Binder mutations against a short-chain dehydrogenase from Mycobacterium shottsii

The target is a short-chain dehydrogenase from Mycobacterium shottsii.
Target sequence: MVAITGAGSGIGRELALLCAQRGADLALCDINDTAVADTAQTARGFGHDVITRRVDVSDPEQMTAFADATLGHFGGVDLLVNNAGVGLIGGFLDTSRKDWDWLVSINVMGVVHGCEAFLPAMIESGRGGHVVNLSSAAGLP
Starting binder, the first parent sequence: GRLILLVFNAVPEDEEDGGKIKVKPMYVEVDDDDEEIVFESKNYSSTLYRNDDGIWVQDIYDKDGNLLITIIFLILN

Predicted structure:
């Protein structure tokens, strides 16, 4: 069972589809609910269970609700992928203070919120598991 | 080169027996030549190391030495 943030597009979508092809049940989230619903529809075509949620990873309550829904539906998580992230178009000289605050709230705090929401339950389960924290040069200071 | 990793340490939510687990983020500066770094708390320990593929990994153990979780840090260029 695999949970993936930012699964509506890009690497997150491709990873969701690869995991579904490999026989995984999925919990997928993205801020774009239409995009993640499309990923889920395609992923379900491989014959395994998929749930989705609309989640802003910068919001700890939304991330907690996603973890609760995932654990309630599947009973556990084998792999968490903290993939949600944003990039800025243009150079750092064109980047405002608000754009940097937004980037940090997604790329850094999104990983913090994902780990805080899922790791306690994954550790307490005693069944083992993996967490993958993805980062991008465009999203790092 | 040097990297800053956001690692997560398991701690009891309260100090009493049977308390819930909480995780605390911590920034750790690492270098390609650094040896394994060990973190210890009351009921948990972890090691931060670079695996054979050159990927930074944090393994978290209980007090008996059982592996509980593995955190993998993937940096995309």
């Amino acid at each position: 069972m695999v949970a993936i943030t930012g699964a509506g597009s890009g690497i997150g979508r491709e990873l969701a589809l690869l995991c579904a092809q490999r026989g995984a049940d999925l919990a997928l989230c993205d801020i774009n609910d239409t995009a993640v619903a499309d990923t889920a529809q395609t992923a379900r075509g491989f014959g395994h269970d998929v749930i989705t949620r609309r989640v802003d990873v910068s919001d700890p309550e939304q991330m907690t609700a996603f973890a609760d829904a995932t654990l309630g539906h599947f009973g556990g998580v084998d792999l968490l992928v903290n993939n949600a992230g944003v990039g800025l178009i243009g150079g750092f000289l064109d980047t405002s203070r608000k754009d940097w605050d937004w980037l940090v709230s997604i790329n850094v705090m999104g990983v913090v919120h994902g780990c805080e929401a899922f790791l306690p339950a994954m550790i307490e389960s005693g069944r083992g598991g993996h967490v993958v924290n993805l980062s991008s040069a465009a999203g790092l200071p | 080169g040097r990297l800053i990793l956001l690692v997560f340490n398991a701690v009891p939510e309260d100090e009493e027996d049977g308390g819930k687990i909480k995780v605390k983020p911590m920034y750790v500066e690492v270098d390609d030549d650094d040896e394994e770094i060990v973190f210890e708390s009351k009921n948990y320990s972890s090691t931060l190391y670079r695996n054979d593929d050159g990927i930074w990994v944090q393994d978290i153990y209980d007090k008996d030495g059982n592996l509980l979780i593995t955190i993998i840090f993937l940096i995309l260029n």
Every structure here is modelled, and every binding outcome is a prediction made from those models of target and binder together, not a measurement.

What happens when the parent sequence takes T70G and N77S? Thr70 sits in the binder's sixth strand, where its backbone pairs with the target's Gly129 and Val131 and its side chain rests on His130. Asn77 is the binder's last residue, in a loop, with no steady contact.

Prediction: this double mutant is expected to leave affinity much the same, so the parent sequence stays. Gly70 keeps both backbone pairings and gives up only the side-chain contact with His130, while Ser77 just grazes the target's Ala137. The likely reason for so little change is that the backbone, which glycine retains, does most of the work at position 70.

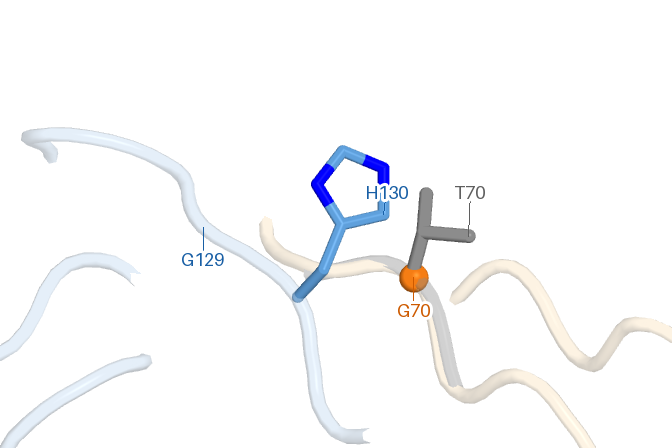
T70G in close-up, with the old side chain in gray, the new one in orange and the target's Gly129 and His130 in blue. Each close-up shows one of several predicted models, with close polar atoms joined by dashes; the text counts only contacts that most of the models share.

What if F8L and I69A are made together? Phe8, in the binder's first strand, lies against the target helix at Val111, Val112, Cys115 and Leu119. Ile69, in strand six, reaches Leu119, Met122, Ile123 and Gly129.

Prediction: affinity is expected to fall, and the parent sequence is kept. Leu8 still meets Val112 and Cys115 but loses Val111 and Leu119. Ala69 retains only weak contact with Leu119, Ile123 and Gly129, and loses Met122. Both new side chains are smaller, which probably leaves this greasy surface less well covered, though the pair cannot be separated. Leu6 picks up Val111 and Val23 picks up Cys115, apparently without making good the loss.

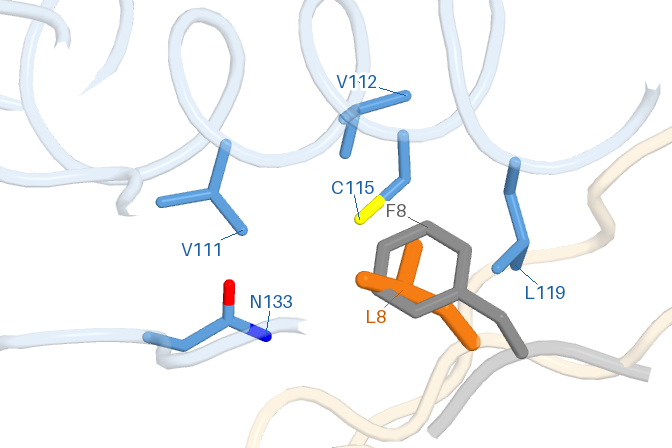
F8L in close-up, with the target's Val111, Val112, Cys115, Leu119 and Asn133.

Do T70L, F73Q and L76I suit the sixth strand? In the parent sequence, Phe73 lightly touches the target's Asn133, and Leu76 packs against Leu134 while its backbone pairs with Ser135 and Ala137.

Prediction: this mutant is expected to hurt binding, and the parent sequence is unchanged. The altered positions themselves look well preserved: Leu70 keeps its pairing and its contact with His130, Gln73 still brushes Asn133, and Ile76 keeps Leu134 and adds a backbone hydrogen bond to Ser136. The visible cost is next door, where Leu68 loses its packing on Ile123 while gaining a backbone pairing with Gly129. The contacts do not show which mutation is responsible.

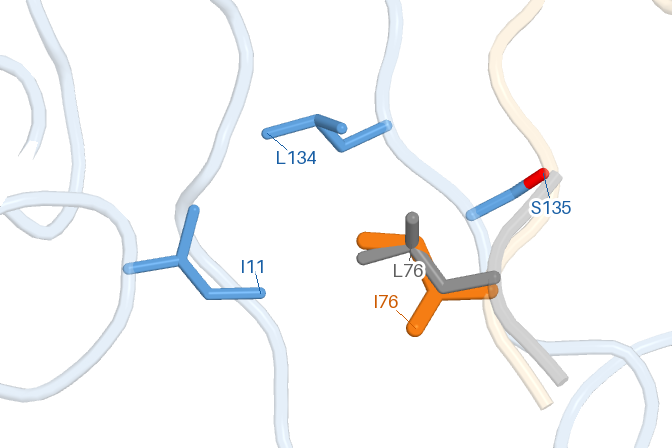
L76I in close-up, with the target's Ile11, Leu134 and Ser135.

Can T70G do more in the company of L3S and N9L? Leu3 and Asn9 are both in the binder's first strand, and neither has a steady contact with the target.

Prediction: predicted affinity rises, and all three mutations are carried into a new parent sequence. Gly70 again keeps its backbone pairing with Gly129 and Val131 and drops the contact with His130. Ser3 and Leu9 still do not touch the target. The gains appear at unaltered residues: Leu6 reaches Val111, Ile71 reaches Leu119 and Ile72 reaches His130. How the mutations bring this about is not clear from the contacts, and no single one can be credited.

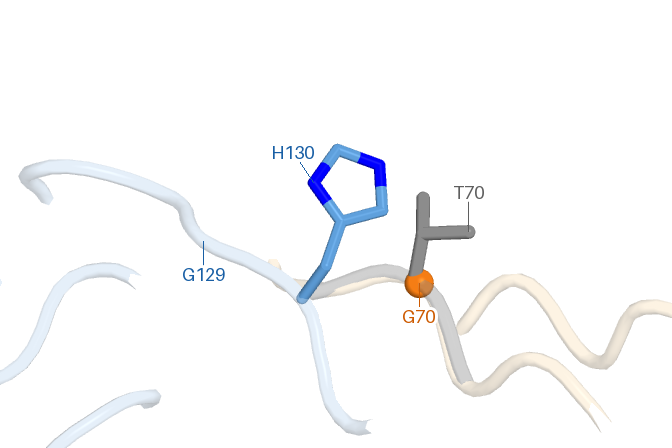
T70G in close-up within the triple mutant, with the target's Gly129 and His130.

Would I71V and L74V be accepted in strand six? Ile71 now packs on the target's Leu119 and Val131. Leu74 packs on Val132, and its backbone pairs with Asn133 and Ser135.

Prediction: affinity is expected to drop, so neither mutation is kept. Val71 holds on to Val131 but loses Leu119, and Val74 keeps its backbone pairing but loses Val132. Valine is as greasy as the site seems to like, yet shorter than either residue it replaces, and that loss of reach is a plausible cause. Leu76 gains a contact with Ser136, which does not appear to compensate.

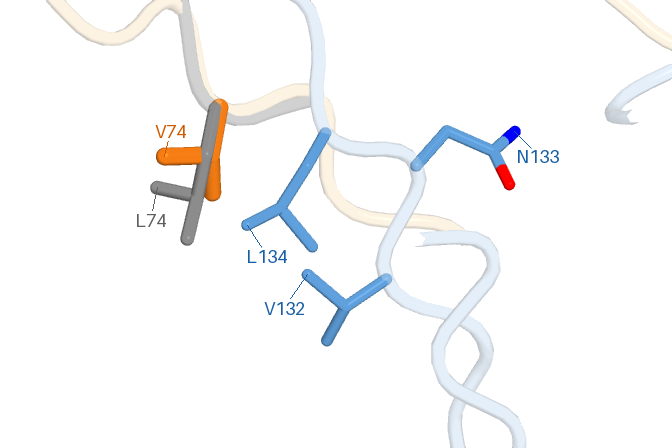
L74V in close-up, with the target's Val132, Asn133 and Leu134.

How does the second strand take K22R and V23H? Lys22 only grazes the target's Pro120, whereas Val23 packs on Glu116 and Leu119.

Prediction: the double mutant is expected to reduce affinity, and the parent sequence remains as it was. His23 gives up both Glu116 and Leu119 for a slight touch on Ile123, and Arg22 loses its light contact with Pro120. Elsewhere, Ile71 comes away from Leu119. A polar ring is probably a poor replacement for a compact greasy side chain beside Leu119, although Arg22 may share the blame.

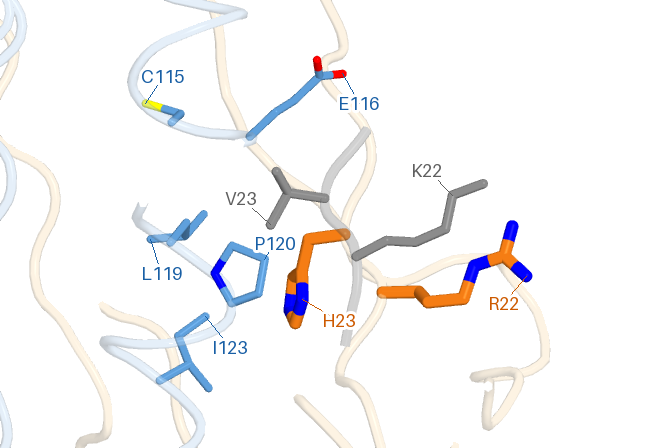
V23H and K22R in close-up, with the target's Cys115, Glu116, Leu119, Pro120 and Ile123.

What follows from F8V, L68I and L76R? These touch three places at once: Phe8 against the helix, Leu68 against Ile123, and Leu76 against Leu134 near the far end of strand six.

Prediction: predicted affinity falls, and the parent sequence carries on. Val8 keeps Cys115 and Leu119 but loses Val111 and Val112, in line with its smaller size. Ile68 still packs on Ile123. Arg76 keeps Leu134, adds Ile11 and gains a backbone pairing with Ala137, so its own contacts look no poorer. Ile71 loses Leu119 and Ile72 loses His130, while Leu6, Val23 and Tyr27 gain Val112, Pro120 and Val108. The thinner cover at position 8 is a reasonable suspect, but not a proven one.

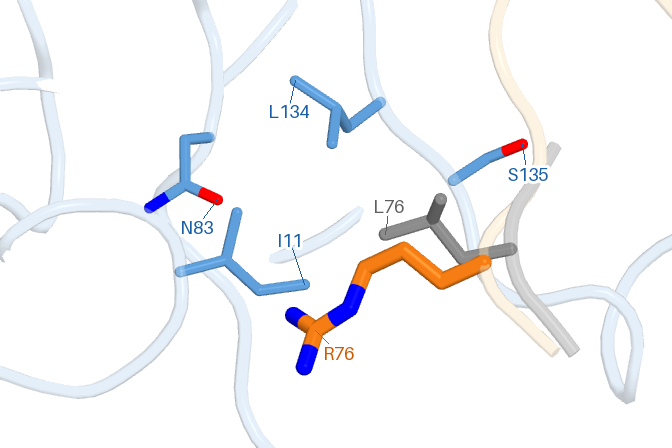
L76R in close-up, with the target's Ile11, Asn83, Leu134 and Ser135.

Is there room for bulk with I60L and I71W? Ile60, in the binder's fifth strand, lightly touches the target's Ile123, and Ile71 packs on Leu119 and Val131.

Prediction: this mutant is expected to hurt binding badly, and the parent sequence is retained. Leu60 actually improves its hold on Ile123. Trp71, by contrast, loses Leu119 and is left with a faint contact to Val131, and Ile72 lets go of His130. Tryptophan is much larger than isoleucine, so it may simply not fit in this spot, though the two mutations were not tried apart.

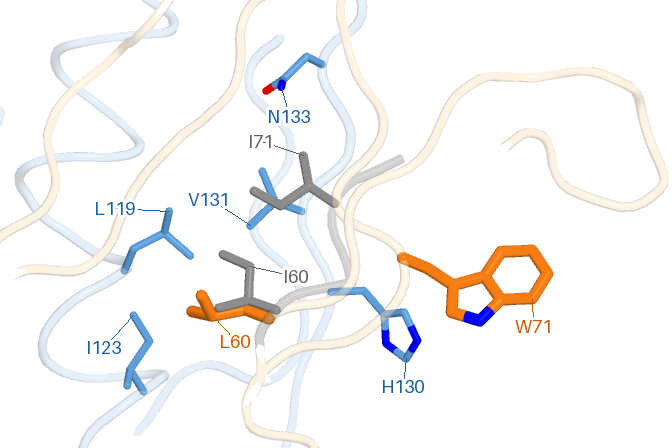
I71W and I60L in close-up, with the target's Leu119, Ile123, His130, Val131 and Asn133.

What do F8A and I75N do as a pair? Phe8 still covers Val111, Val112, Cys115 and Leu119, while Ile75 only brushes the target's Ser135.

Prediction: affinity is expected to decline, and neither mutation is adopted. Ala8 is reduced to a slight touch on Leu119, losing the rest of the helix surface. Asn75 goes the other way, lightly touching Ser135, Ser136 and Ala137. The loss of a large aromatic side chain at position 8 looks like the likelier cause, with the caution that the two changes came together.

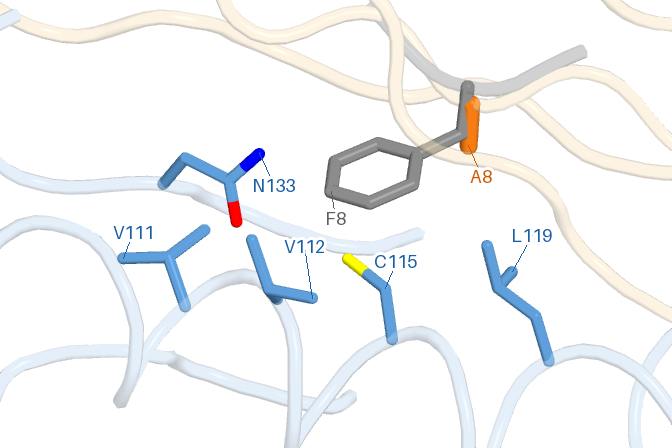
F8A in close-up, with the target's Val111, Val112, Cys115, Leu119 and Asn133.

Does it matter if S3K and Y27L go in? Ser3 has no steady contact with the target, and Tyr27, in the second strand, barely reaches Val108.

Prediction: affinity is expected to stay about level, so the parent sequence is not replaced. Lys3 remains clear of the target, and Leu27 loses the light contact with Val108. Leu6 gains Val112 at the same time. Since neither original side chain has much hold on the target, there is probably little to lose here.

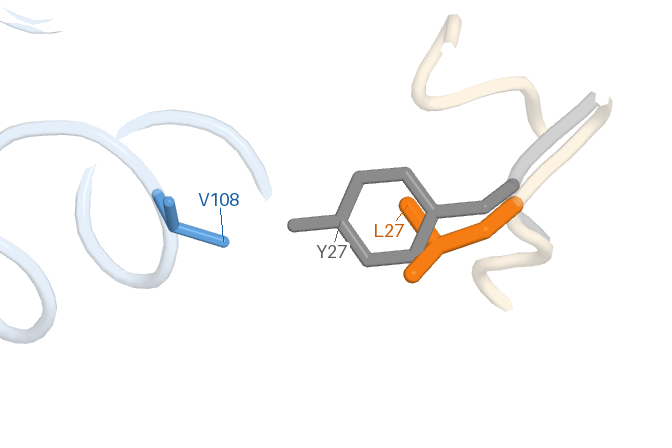
Y27L in close-up, with the target's Val108.

Could a charge work at position 21, with I21R and F73Q together? Ile21, in strand two, packs on the target's Pro120, Ile123 and Glu124, and its backbone makes a hydrogen bond to Glu124. Phe73 touches Asn133 only lightly.

Prediction: the double mutant is expected to reduce affinity, and the parent sequence holds. Arg21 keeps only faint contact with its three former partners, and the backbone bond to Glu124 is gone. Arginine carries a charge opposite to that of Glu124, but this apparently does not repay the lost greasy packing on Pro120 and Ile123. Gln73 touches Asn133 much as before. Phe8 also loses Val111, and Ile72 loses His130, while Leu6 gains Val112.

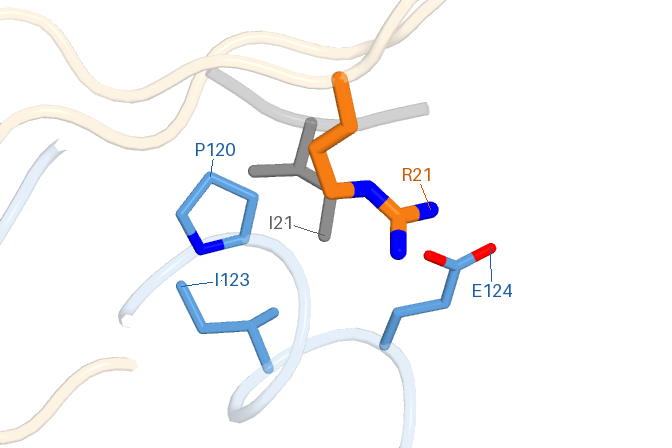
I21R in close-up, with the target's Pro120, Ile123 and Glu124.

What about G70T with L76R? The first restores the original threonine at position 70, and the second puts arginine back at a position where it has been seen before, in different company.

Prediction: predicted affinity barely moves, and the parent sequence stays in place. Thr70 keeps the backbone pairing and regains His130. Arg76 packs on Ile11 and Leu134, keeps its backbone pairing with Ser135, and its side chain hydrogen-bonds to the backbone of Asn83. Leu6 gains Val112 as Ile72 loses His130. A long side chain that is greasy along much of its length and charged at its tip can probably serve at position 76 without clear gain or harm.

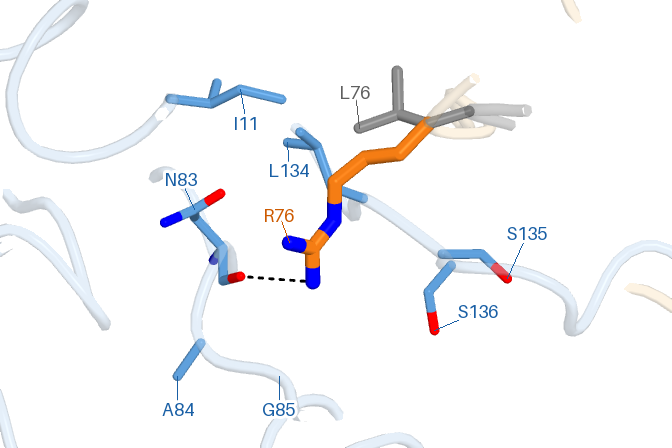
L76R in close-up, with the target's Ile11, Asn83, Ala84, Gly85, Leu134, Ser135 and Ser136.

Are L6V and Y27F a useful exchange? Leu6, in strand one, packs on the target's Val111, and Tyr27 lightly touches Val108.

Prediction: this mutant is expected to make no real difference, and the parent sequence continues. Val6 loses Val111 and only grazes Val108 and Val112, and Phe8 loses Val111 too. Phe27, however, settles more firmly on Val108. Phenylalanine is less polar than tyrosine, which may suit a valine partner, and that gain may offset what is lost at position 6.

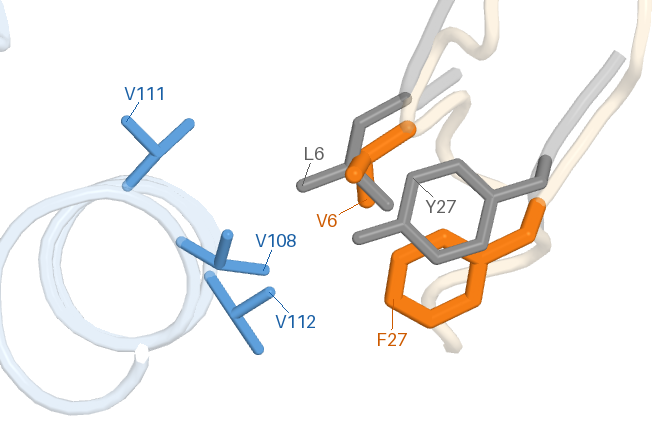
L6V and Y27F in close-up, with the target's Val108, Val111 and Val112.

How do I21A, L74F and I75V fare together? This mutant shrinks Ile21, enlarges Leu74 and trims Ile75, which only brushes Ser135.

Prediction: affinity is expected to go down, leaving the parent sequence as it is. Ala21 keeps Glu124, including the backbone hydrogen bond, but loses Pro120 and Ile123. Phe74 keeps its backbone pairing and moves from Val132 to Leu134. Val75 adds a faint touch on Ala137, and Leu76 gains Ile11. The small alanine probably leaves Pro120 and Ile123 uncovered, but the exchange at position 74 may count as well.

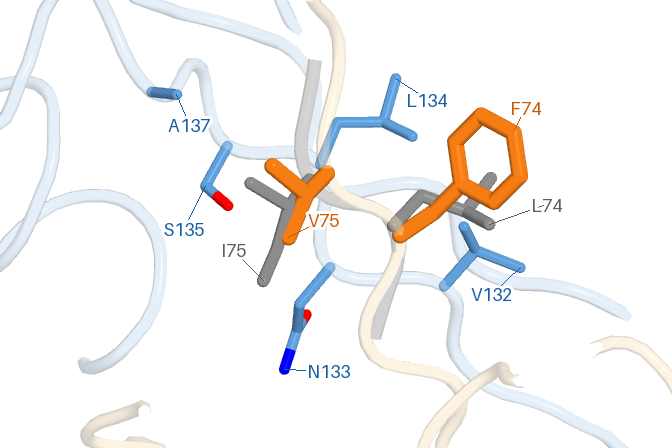
L74F and I75V in close-up, with the target's Val132, Asn133, Leu134, Ser135 and Ala137.

What comes of F73M and I75N? Phe73 barely meets Asn133, Ile75 barely meets Ser135, and I75N has appeared once already, alongside F8A.

Prediction: the pair is expected to enhance affinity, and both mutations join the parent sequence. Met73 touches Asn133 as lightly as phenylalanine did. Asn75 makes slight contact with Ser135, Ser136 and Ala137, and a polar side chain may be more at home than isoleucine beside those serines. Leu6 gains Val112, but Ile72 loses His130 and Leu74 loses Val132, so the contacts explain the rise only in part.

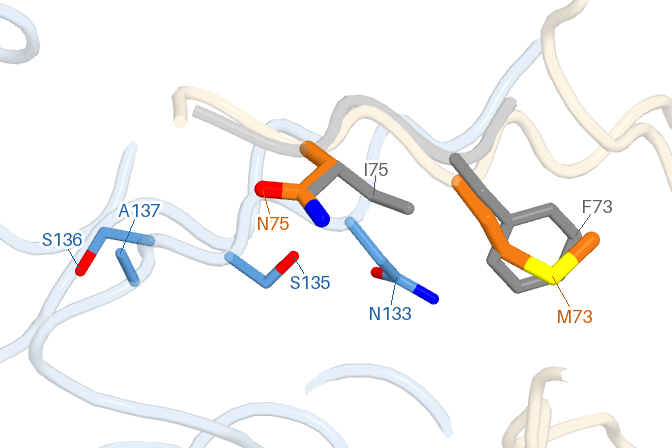
I75N and F73M in close-up, with the target's Asn133, Ser135, Ser136 and Ala137.

Would P12K and N77S add anything? Pro12, in the binder's first strand, has no steady contact, and Asn77 slightly touches the target's Ala137.

Prediction: predicted affinity rises again, and Lys12 and Ser77 enter the parent sequence. Lys12 stays away from the target, and Ser77 touches Ala137 just as asparagine did. The differences lie elsewhere: Tyr44, in strand four, now packs on Ile123, and Ile69 reaches His130, while Ile21 loses its backbone hydrogen bond to Glu124. Neither mutation makes a new contact of its own, so the reason for the gain stays open.

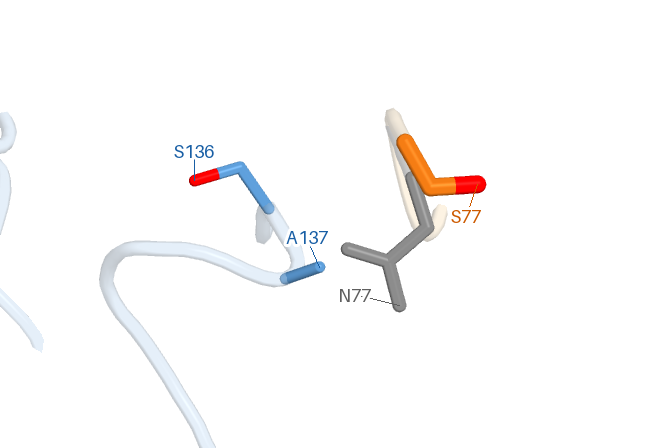
N77S in close-up, with the target's Ser136 and Ala137.

Can the end of strand six carry charge, with L74R and N75D? Leu74 now packs on Val132 and Leu134, and its backbone bonds to Asn133 and Ser135. Asn75 has its light contacts with Ser135, Ser136 and Ala137.

Prediction: this mutant is expected to hurt, and the parent sequence is kept. Arg74 retains Leu134 and the pairing with Asn133 but loses Val132 and the backbone bonds to Ser135. Asp75 has no steady contact left, and Ile69 loses His130. Placing a charged side chain where leucine met Val132 is a likely cost, although Asp75 may contribute.

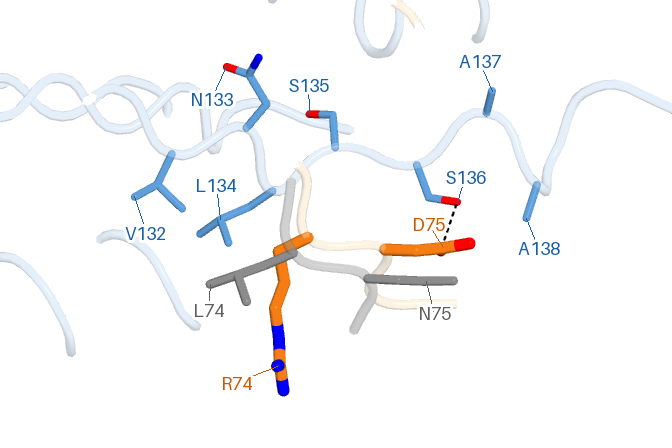
L74R and N75D in close-up, with the target's Val132, Asn133, Leu134, Ser135, Ser136, Ala137 and Ala138.

What do I21N, V23I and S77H bring? The first two are neighbours in strand two, facing the target helix, and the third is at the binder's very end.

Prediction: predicted affinity falls steeply, and none of the three is kept. Asn21 holds Pro120 but loses Ile123 and Glu124. Ile23 keeps Leu119 and trades Glu116 for Pro120. His77 no longer has a steady contact with Ala137, and Ile69 again loses His130. A polar side chain at position 21 probably gives poor cover for Ile123, but the size of the fall cannot be assigned to one mutation.

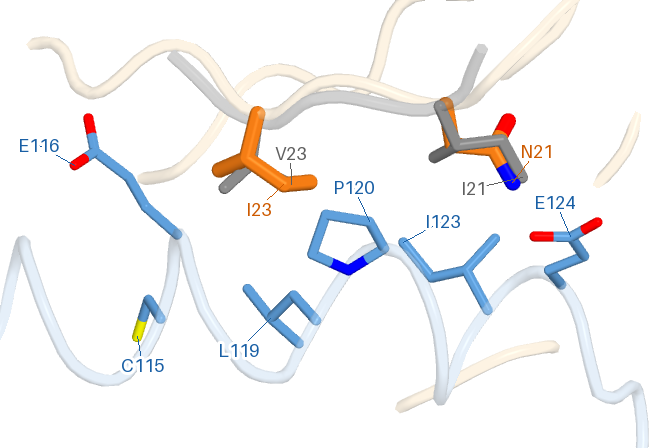
V23I and I21N in close-up, with the target's Cys115, Glu116, Leu119, Pro120, Ile123 and Glu124.

Do A10V and L68N strengthen the hold on Ile123? Ala10, in strand one, touches that residue lightly, and Leu68, in strand six, packs on it.

Prediction: affinity is expected to fall, and the parent sequence stands. Locally the contacts look richer: Val10 packs on Ile123, and Asn68 stays against it, hydrogen-bonds through its side chain to the backbone of Ile123 and pairs its backbone with Gly129. Ile69, however, loses Leu119 and His130 and gains only Gly128. Polar asparagine may suit this greasy patch less than leucine, but the disturbance at Ile69 could matter just as much.

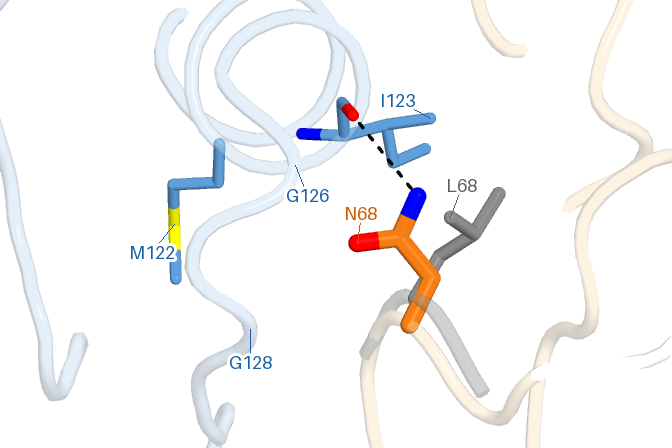
L68N in close-up, with the target's Met122, Ile123, Gly126 and Gly128.

Which sequence stands at the end? It is the parent sequence that carries L3S, N9L, P12K, T70G, F73M, I75N and N77S, and its predicted affinity is far above that of the starting binder.
Best design: GRSILLVFLAVKEDEEDGGKIKVKPMYVEVDDDDEEIVFESKNYSSTLYRNDDGIWVQDIYDKDGNLLIGIIMLNLS

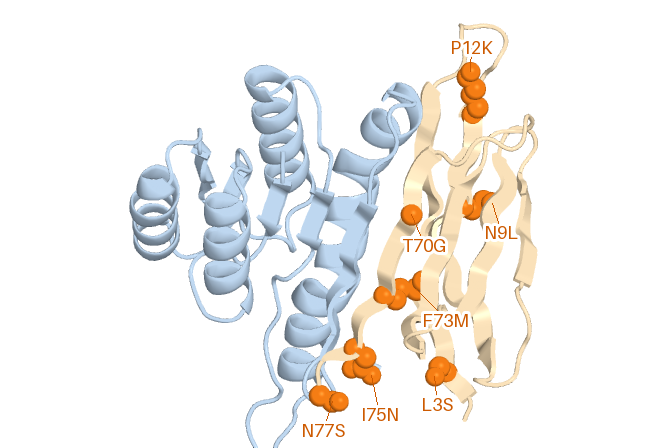
The whole complex, with the target in pale blue, the binder in pale orange and the side chains that differ from the start as orange spheres.

What does this target want from a binder? The predictions favor a greasy face against the target helix that runs from Val108 to Glu124, joined to a strand that pairs with the target's backbone from Gly129 to Ser135.

On the helix side, position 8 favors a large aromatic residue: leucine, valine and alanine all appear in mutants predicted to be weaker. Position 21 favors isoleucine over arginine, alanine or asparagine, and position 23 favors valine over histidine or isoleucine, though every one of these came with other mutations. Positions 6 and 27 look more forgiving.

In strand six, isoleucine is favored at 69 and 71, where alanine at the first and valine or tryptophan at the second accompany losses. Leucine is favored at 68 and at 74, where valine, phenylalanine and arginine all come with a fall. Position 70 mainly needs its backbone, so glycine or threonine serves, while the one mutant with leucine there does worse. Position 76 tolerates arginine in one setting, and its part in the weaker mutants is unresolved.

Near Ser135, Ser136 and Ala137, asparagine at 75 is found in the best design, but also in a weaker mutant that lost Phe8. The thing to avoid, as far as these predictions go, is shrinking, overfilling or charging the greasy core positions. Some of the gains came with mutations that never touch the target, and the contacts leave those unexplained.